# Side-chain replacements in a nanobody against the Toprim domain of ribonuclease M5

## The starting interface

The starting design is a nanobody (VHH) modelled against helices and neighbouring loops of the Toprim domain of ribonuclease M5 from Clostridium acetobutylicum. All structures and binding effects described here are computed, not measured.

Target sequence: KEVIVVEGRDDITAVKRAVDAEMIAVGGFGINSKIISKIKEAQKRRGVIVLTDPDFAGEKIRSIISKRVKGIKHARISQSEG

Starting nanobody: QVQLQESGGGLVQAGGSLRLSCAASGSLSGIYDMGWYRQAPGKEREFVAAILNGTDLFYRDSVKGRFTISRDNAKNTVYLQMNSLKPEDTAVYYCAALYRGGGIRRMYWGQGTQVTVSS

Backbone model:
Amino acid sequence: KEVIVVEGRDDITAVKRAVDAEMIAVGGFGINSKIISKIKEAQKRRGVIVLTDPDFAGEKIRSIISKRVKGIKHARISQSEG
Amino acid sequence: QVQLQESGGGLVQAGGSLRLSCAASGSLSGIYDMGWYRQAPGKEREFVAAILNGTDLFYRDSVKGRFTISRDNAKNTVYLQMNSLKPEDTAVYYCAALYRGGGIRRMYWGQGTQVTVSS
């Protein structure tokens, strides 16, 4: 069962209503080496899914993580309106 | 609600250049980020380039150094200058704008413009 990486702490609350999974919040674009190390350990241990909104901010976070951690899986939150 | 209109697509030989334009109209309240995605036949739509908060430029690695995104704030228009084009750049290019407000994040999309790069 993979660890889910999300953009911020508010995303943890929303996702846990739907899924029982271990989670890491990255807190925006300033993803430091400590957070990257946590994600690397989670990837080795269980695998990681990066979950973001399907928008430019989410894509930047995903790109930052993907460049530094190999083999992660990707998901995007569905945004349906009207 | 924002409306996005792309232009500038076409057929070009490998090594050539194209400049895409995306004019934004309608309600621009809550629109902070604009940029480009592309989709080739049989593939998932992929991020190309964006301007975040009007100043932060961000590119897909495979286009860095070849593509330049820019904005004319007076015209609410975003441009994608595409140089040194390769056949793998062939795709429908979509302008997109990110709305943020009231706890909601939503992408608005243009109708797309075809870019075809021949070898």

Numbering runs sequentially along each chain and follows no antibody scheme. The binder surrounds target Phe56 with framework Tyr37 and Phe47, CDR2 Ala50 and Leu52, and CDR3 Ala96 and Met107. Binder Arg105 forms salt bridges with target Glu7, Asp53 and Asp55, while binder Asp56 and Asp61 pair with target Lys60 and Lys67, respectively. Binder Lys64 lies near the like-charged Lys67.

## The pocket around target Phe56 and its rim

The first variant, Gly35Arg, replaces a CDR1 glycine that only grazes target Phe56. It is predicted to impair binding relative to the parent, the best design so far. The variant cannot be placed reliably on the target, perhaps because a long, charged side chain crowds a largely nonpolar pocket.

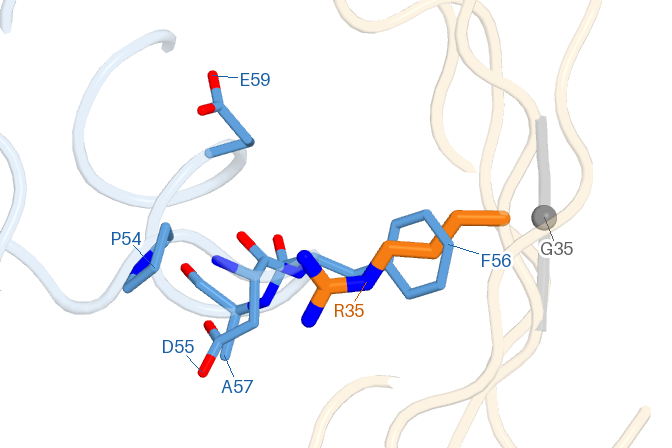
Gly35Arg overlaid on the parent's pose, with the old side chain gray, the new one orange, and target residues including Asp55, Phe56 and Glu59 blue. The close-ups each come from a single predicted structure, whose polar contacts are dashed; the description keeps to bonds found in a majority of the models.

Phe58Tyr/Leu98Tyr alters a CDR2 ring resting against target Lys60 and Ser63 and a CDR3 leucine lying against target Asp55. Computed binding goes down, and the new contacts are uncertain. Both replacements add bulk and a hydroxyl, so either could disturb the packing.

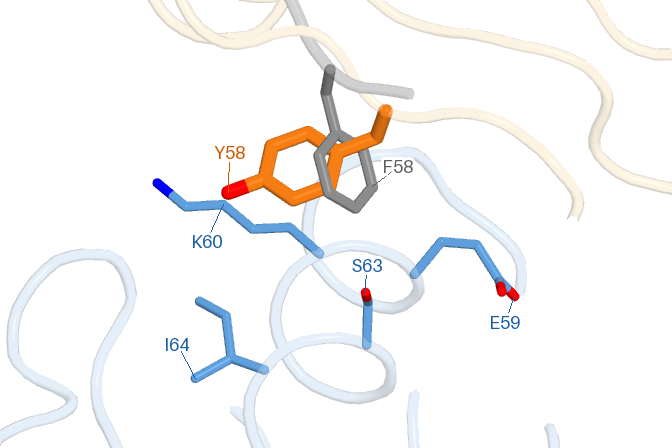
Phe58Tyr beside target Glu59, Lys60, Ser63 and Ile64.

Leu98Tyr/Met107Tyr changes two CDR3 residues that contact target Asp55, with the methionine also reaching Phe56. The pair is predicted to destabilize the complex. No dependable arrangement emerges, but rigid rings may fit this rim less readily than the flexible side chains they replace.

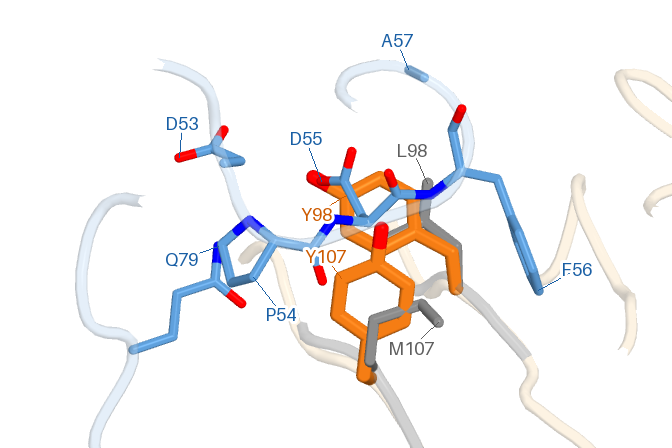
Leu98Tyr/Met107Tyr superimposed on the parent's pose near target Asp53, Asp55 and Phe56.

Phe58Tyr/Arg106Asn combines the replacement beside target Lys60 and Ser63 with shortening of a CDR3 arginine that leans on target Glu81. This variant is predicted to diminish binding. Its placement is unclear, and the cost could come from the added hydroxyl, the loss of positive charge near a glutamate, or both.

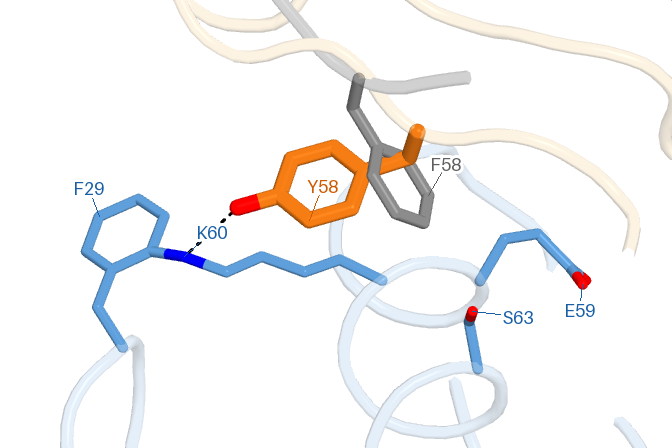
Phe58Tyr with target Phe29, Glu59, Lys60 and Ser63.

## CDR3 and CDR1 near the target's acidic residues

Ala97Pro/Arg105Gln replaces an alanine in marginal contact with target Phe56 and the arginine that bridges target Glu7, Asp53 and Asp55. Computed binding falls, leaving no trustworthy geometry. Neutral glutamine cannot form those salt bridges, although proline might also distort the base of CDR3.

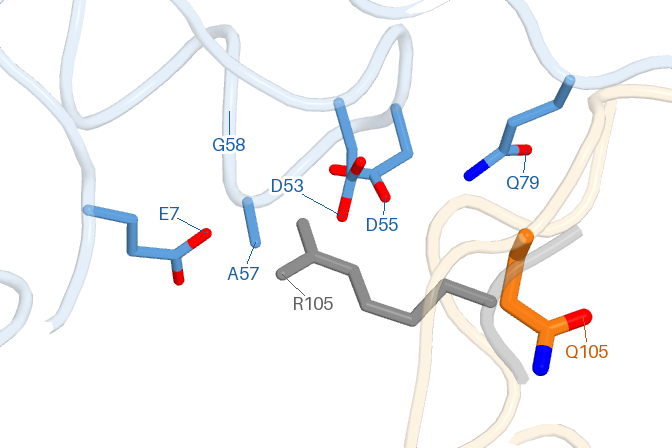
Arg105Gln laid onto the parent's pose near target Glu7, Asp53 and Asp55.

In Met34Trp/Arg106Tyr, the original methionine skims target Phe56 and the arginine contacts target Glu81. The combination is predicted to impair binding, and its contacts cannot be assigned. Position 34 usually points into a nanobody's core, where tryptophan may be too large, but the lost arginine could also matter.

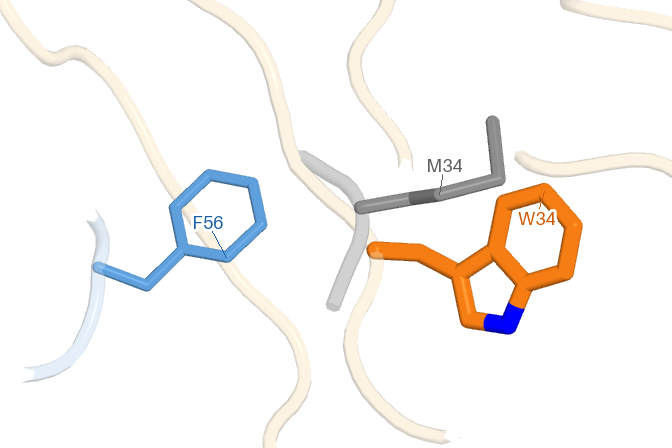
Met34Trp and target Phe56.

Gly30Ser/Ile104Val changes CDR1 and CDR3 residues that have no consistent contact with the target. Computed binding is essentially unchanged, and the parent is retained. Neither new residue engages the target. Binder Leu98 loses its packing against target Asp55, as does binder Arg105 against Asp53, which suggests that this packing is dispensable while the salt bridges persist.

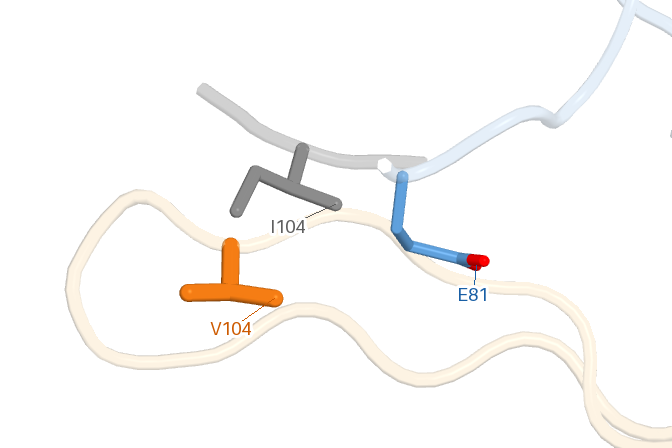
Ile104Val and target Glu81.

## CDR1 and the CDR2 edge

Gly35Val puts a small, branched side chain on the glycine at the margin of target Phe56. The replacement is predicted to destabilize the complex, and no clear binding mode results. Because nonpolar valine and charged arginine are both disfavored, limited space or a need for glycine's backbone freedom is a likelier cause than charge.

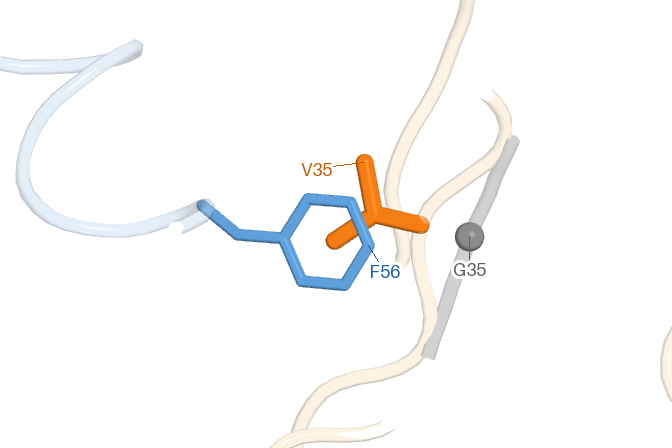
Gly35Val overlaid on the parent's pose beside target Phe56.

Phe58Tyr alone adds a hydroxyl to the ring that contacts target Lys60 and Ser63. Computed binding drops. This replacement could therefore account for the losses in both earlier variants containing it, without clearing their other replacements. Burying a hydroxyl without a partner may be costly, though the structure is too uncertain to show this.

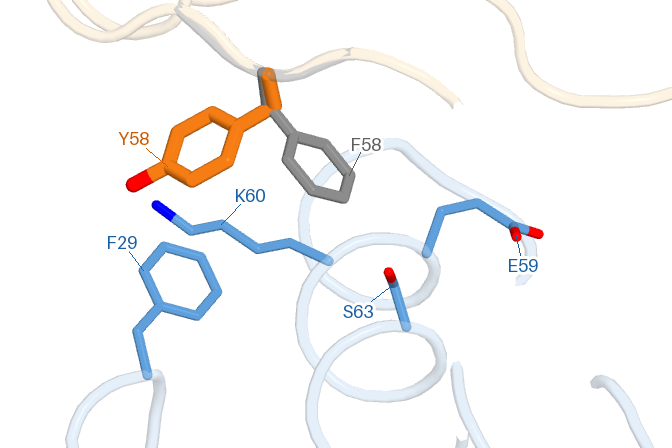
Phe58Tyr superimposed on the parent's pose among target Phe29, Glu59, Lys60 and Ser63.

Ile31Ser/Leu52Ile replaces a CDR1 isoleucine with no lasting target contact and a CDR2 leucine that touches target Phe29 and Phe56. The pair is predicted to boost binding greatly and becomes the parent. Binder Ile52 keeps the Phe29 contact and exchanges Phe56 for target Lys60, while binder Leu98 now reaches Phe56. Ser31 stays out of the interface. Repacking around the target ring or a more favorable CDR1 conformation could explain the gain, but neither replacement is tested alone.

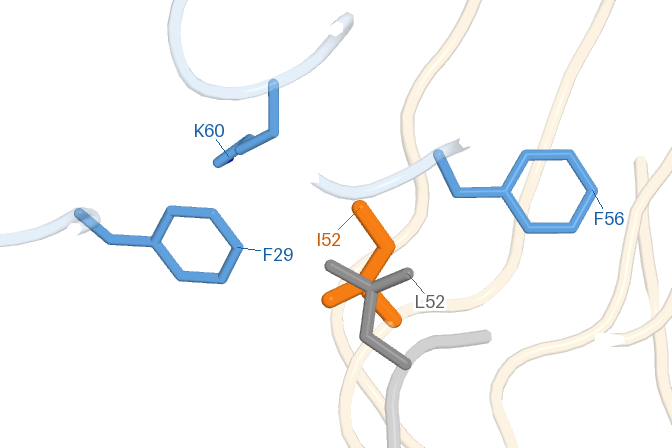
Leu52Ile with target Phe29, Phe56 and Lys60.

## The salt bridges

On this parent, Arg105Gly removes the side chain that pairs with target Glu7, Asp53 and Asp55. Computed binding goes down sharply, and the nanobody has no well-defined position. The clustered carboxylates probably need the missing positive charge, and glycine may also loosen CDR3.

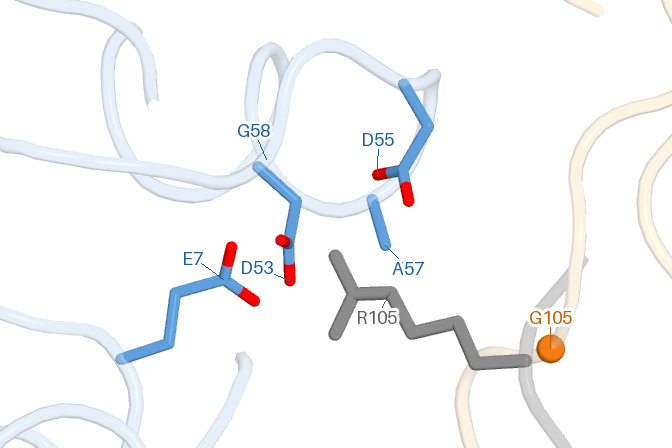
Arg105Gly laid onto the parent's pose facing target Glu7, Asp53 and Asp55.

Arg105Tyr offers the same acidic cluster an aromatic ring and a hydroxyl. It is predicted to impair binding severely, again without a reliable geometry. Bulk and hydrogen-bonding capacity apparently cannot substitute for charge, a reading that also fits the glutamine and glycine variants.

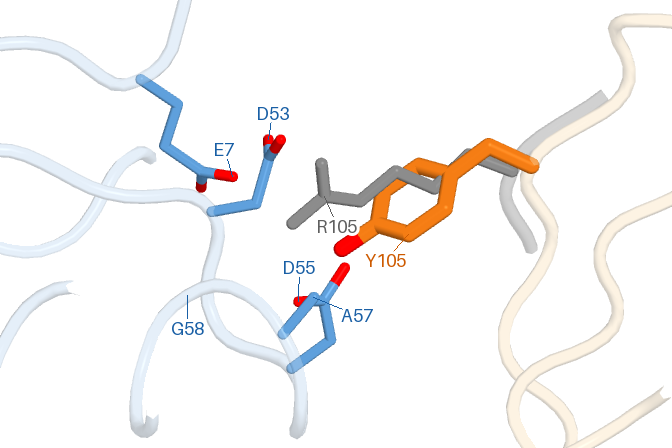
Arg105Tyr overlaid on the parent's pose near target Glu7, Asp53 and Asp55.

Asp56Glu lengthens the CDR2 acid paired with target Lys60. Predicted binding holds level, so the parent keeps aspartate. Glutamate preserves the salt bridge, probably because the flexible lysine accommodates the extra methylene.

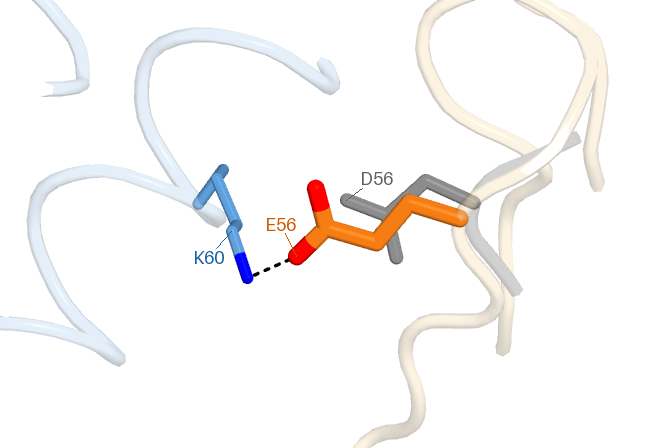
Asp56Glu and target Lys60.

## Around target Phe29, Phe56 and Ala57

Gly35Thr/Arg100Ile replaces the glycine bordering target Phe56 and a CDR3 arginine that rests on target Ala57 in the parent. The variant is predicted to destabilize the complex strongly, and its contacts are unresolved. Threonine resembles valine in shape and may be similarly hard to accommodate, but its effect cannot be separated from that of losing the arginine.

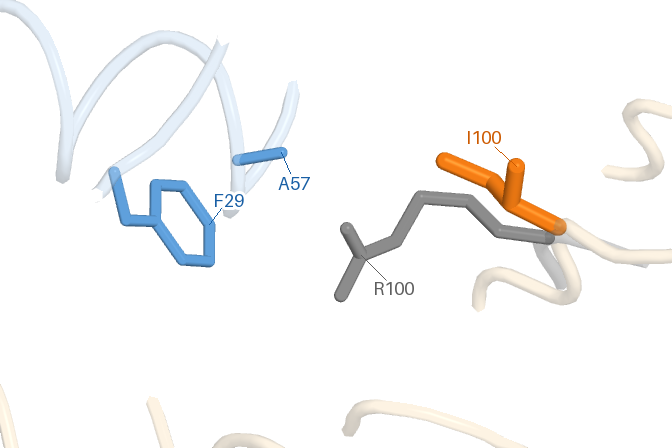
Arg100Ile superimposed on the parent's pose with target Phe29 and Ala57.

Met34Val/Ile52Leu shortens the methionine that brushes target Phe56 and restores leucine at the position touching target Phe29 and Lys60. Computed binding stays about the same, and neither replacement is kept. Binder Val34 remains peripheral to Phe56, while Leu52 contacts Phe29, Phe56 and Lys60. Either isomer thus appears acceptable, hinting that Ser31 contributed to the earlier gain, although valine could be masking a cost of the reversal.

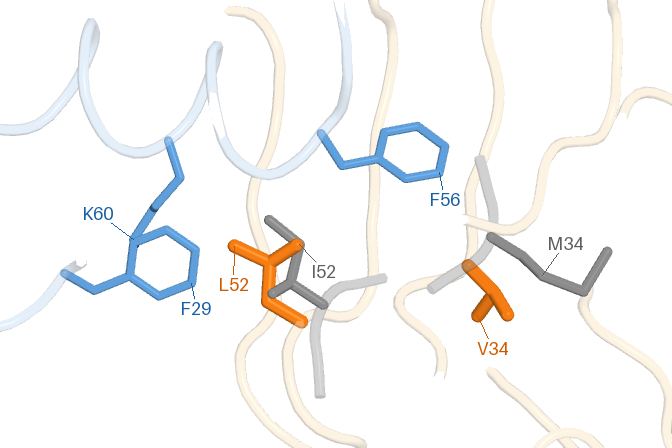
Met34Val/Ile52Leu with target Phe29, Phe56 and Lys60.

Met34Pro replaces the same methionine, on the fringe of target Phe56, with a cyclic residue. It is predicted to improve binding substantially and is carried forward. Proline makes equally scant contact with Phe56, so direct contacts do not explain the gain. It may constrain the backbone next to binder Gly35 in a shape that suits the pocket.

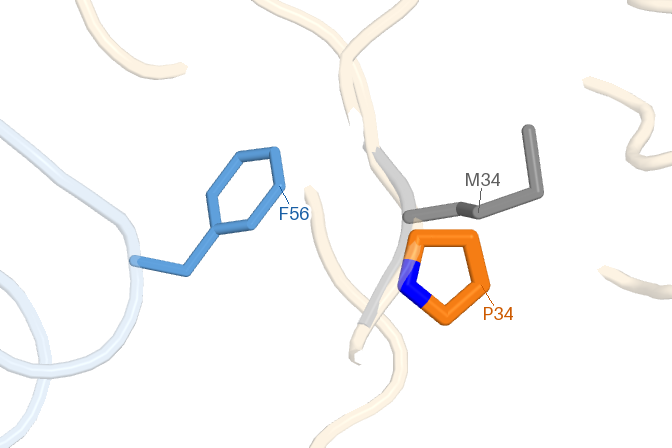
Met34Pro beside target Phe56.

## The whole interface

The best design overall is Ile31Ser/Met34Pro/Leu52Ile, which has a confidently modelled interface and is predicted to bind far better than the starting nanobody.

Final sequence: QVQLQESGGGLVQAGGSLRLSCAASGSLSGSYDPGWYRQAPGKEREFVAAIINGTDLFYRDSVKGRFTISRDNAKNTVYLQMNSLKPEDTAVYYCAALYRGGGIRRMYWGQGTQVTVSS

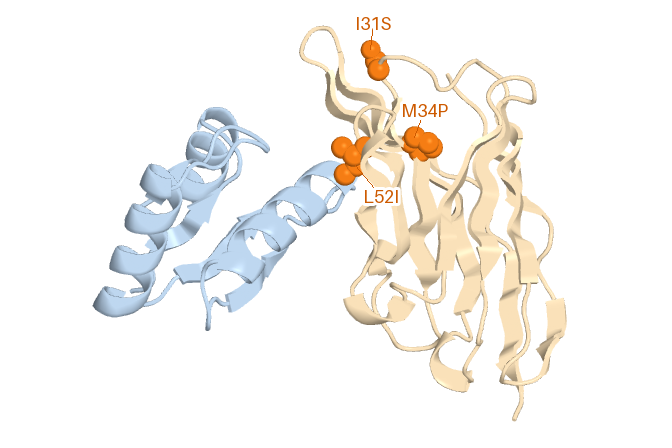
The final complex, with the target pale blue, the binder pale orange, and the side chains changed by Ile31Ser/Met34Pro/Leu52Ile as orange spheres.

In this model, binder Tyr37 gains a hydrogen bond to the backbone of target Asp55, and binder Leu98 spans target Asp55, Phe56 and Ala57. The initial contacts of binder Asp61 with target Lys67 and binder Arg106 with target Glu81 no longer appear.

The predictions favor a binder that encloses target Phe56 with aromatic and nonpolar side chains, here Tyr37, Phe47, Ala50, Ala96, Leu98 and Met107. Complementary charges flank this pocket: arginine at binder position 105 for target Glu7, Asp53 and Asp55, and either acid at binder position 56 for target Lys60. Elsewhere on the binder, they favor phenylalanine at 58, isoleucine or probably leucine at 52, glycine at 35 and proline at 34, with serine at 31 supported only in combination.

The predictions argue against neutral residues at binder position 105, added side chains at 35 and tyrosine at 58. Large aromatic residues at 34, 98, 106 and 107, proline at 97 and isoleucine at 100 also warrant caution, although the evidence against them comes only from paired replacements.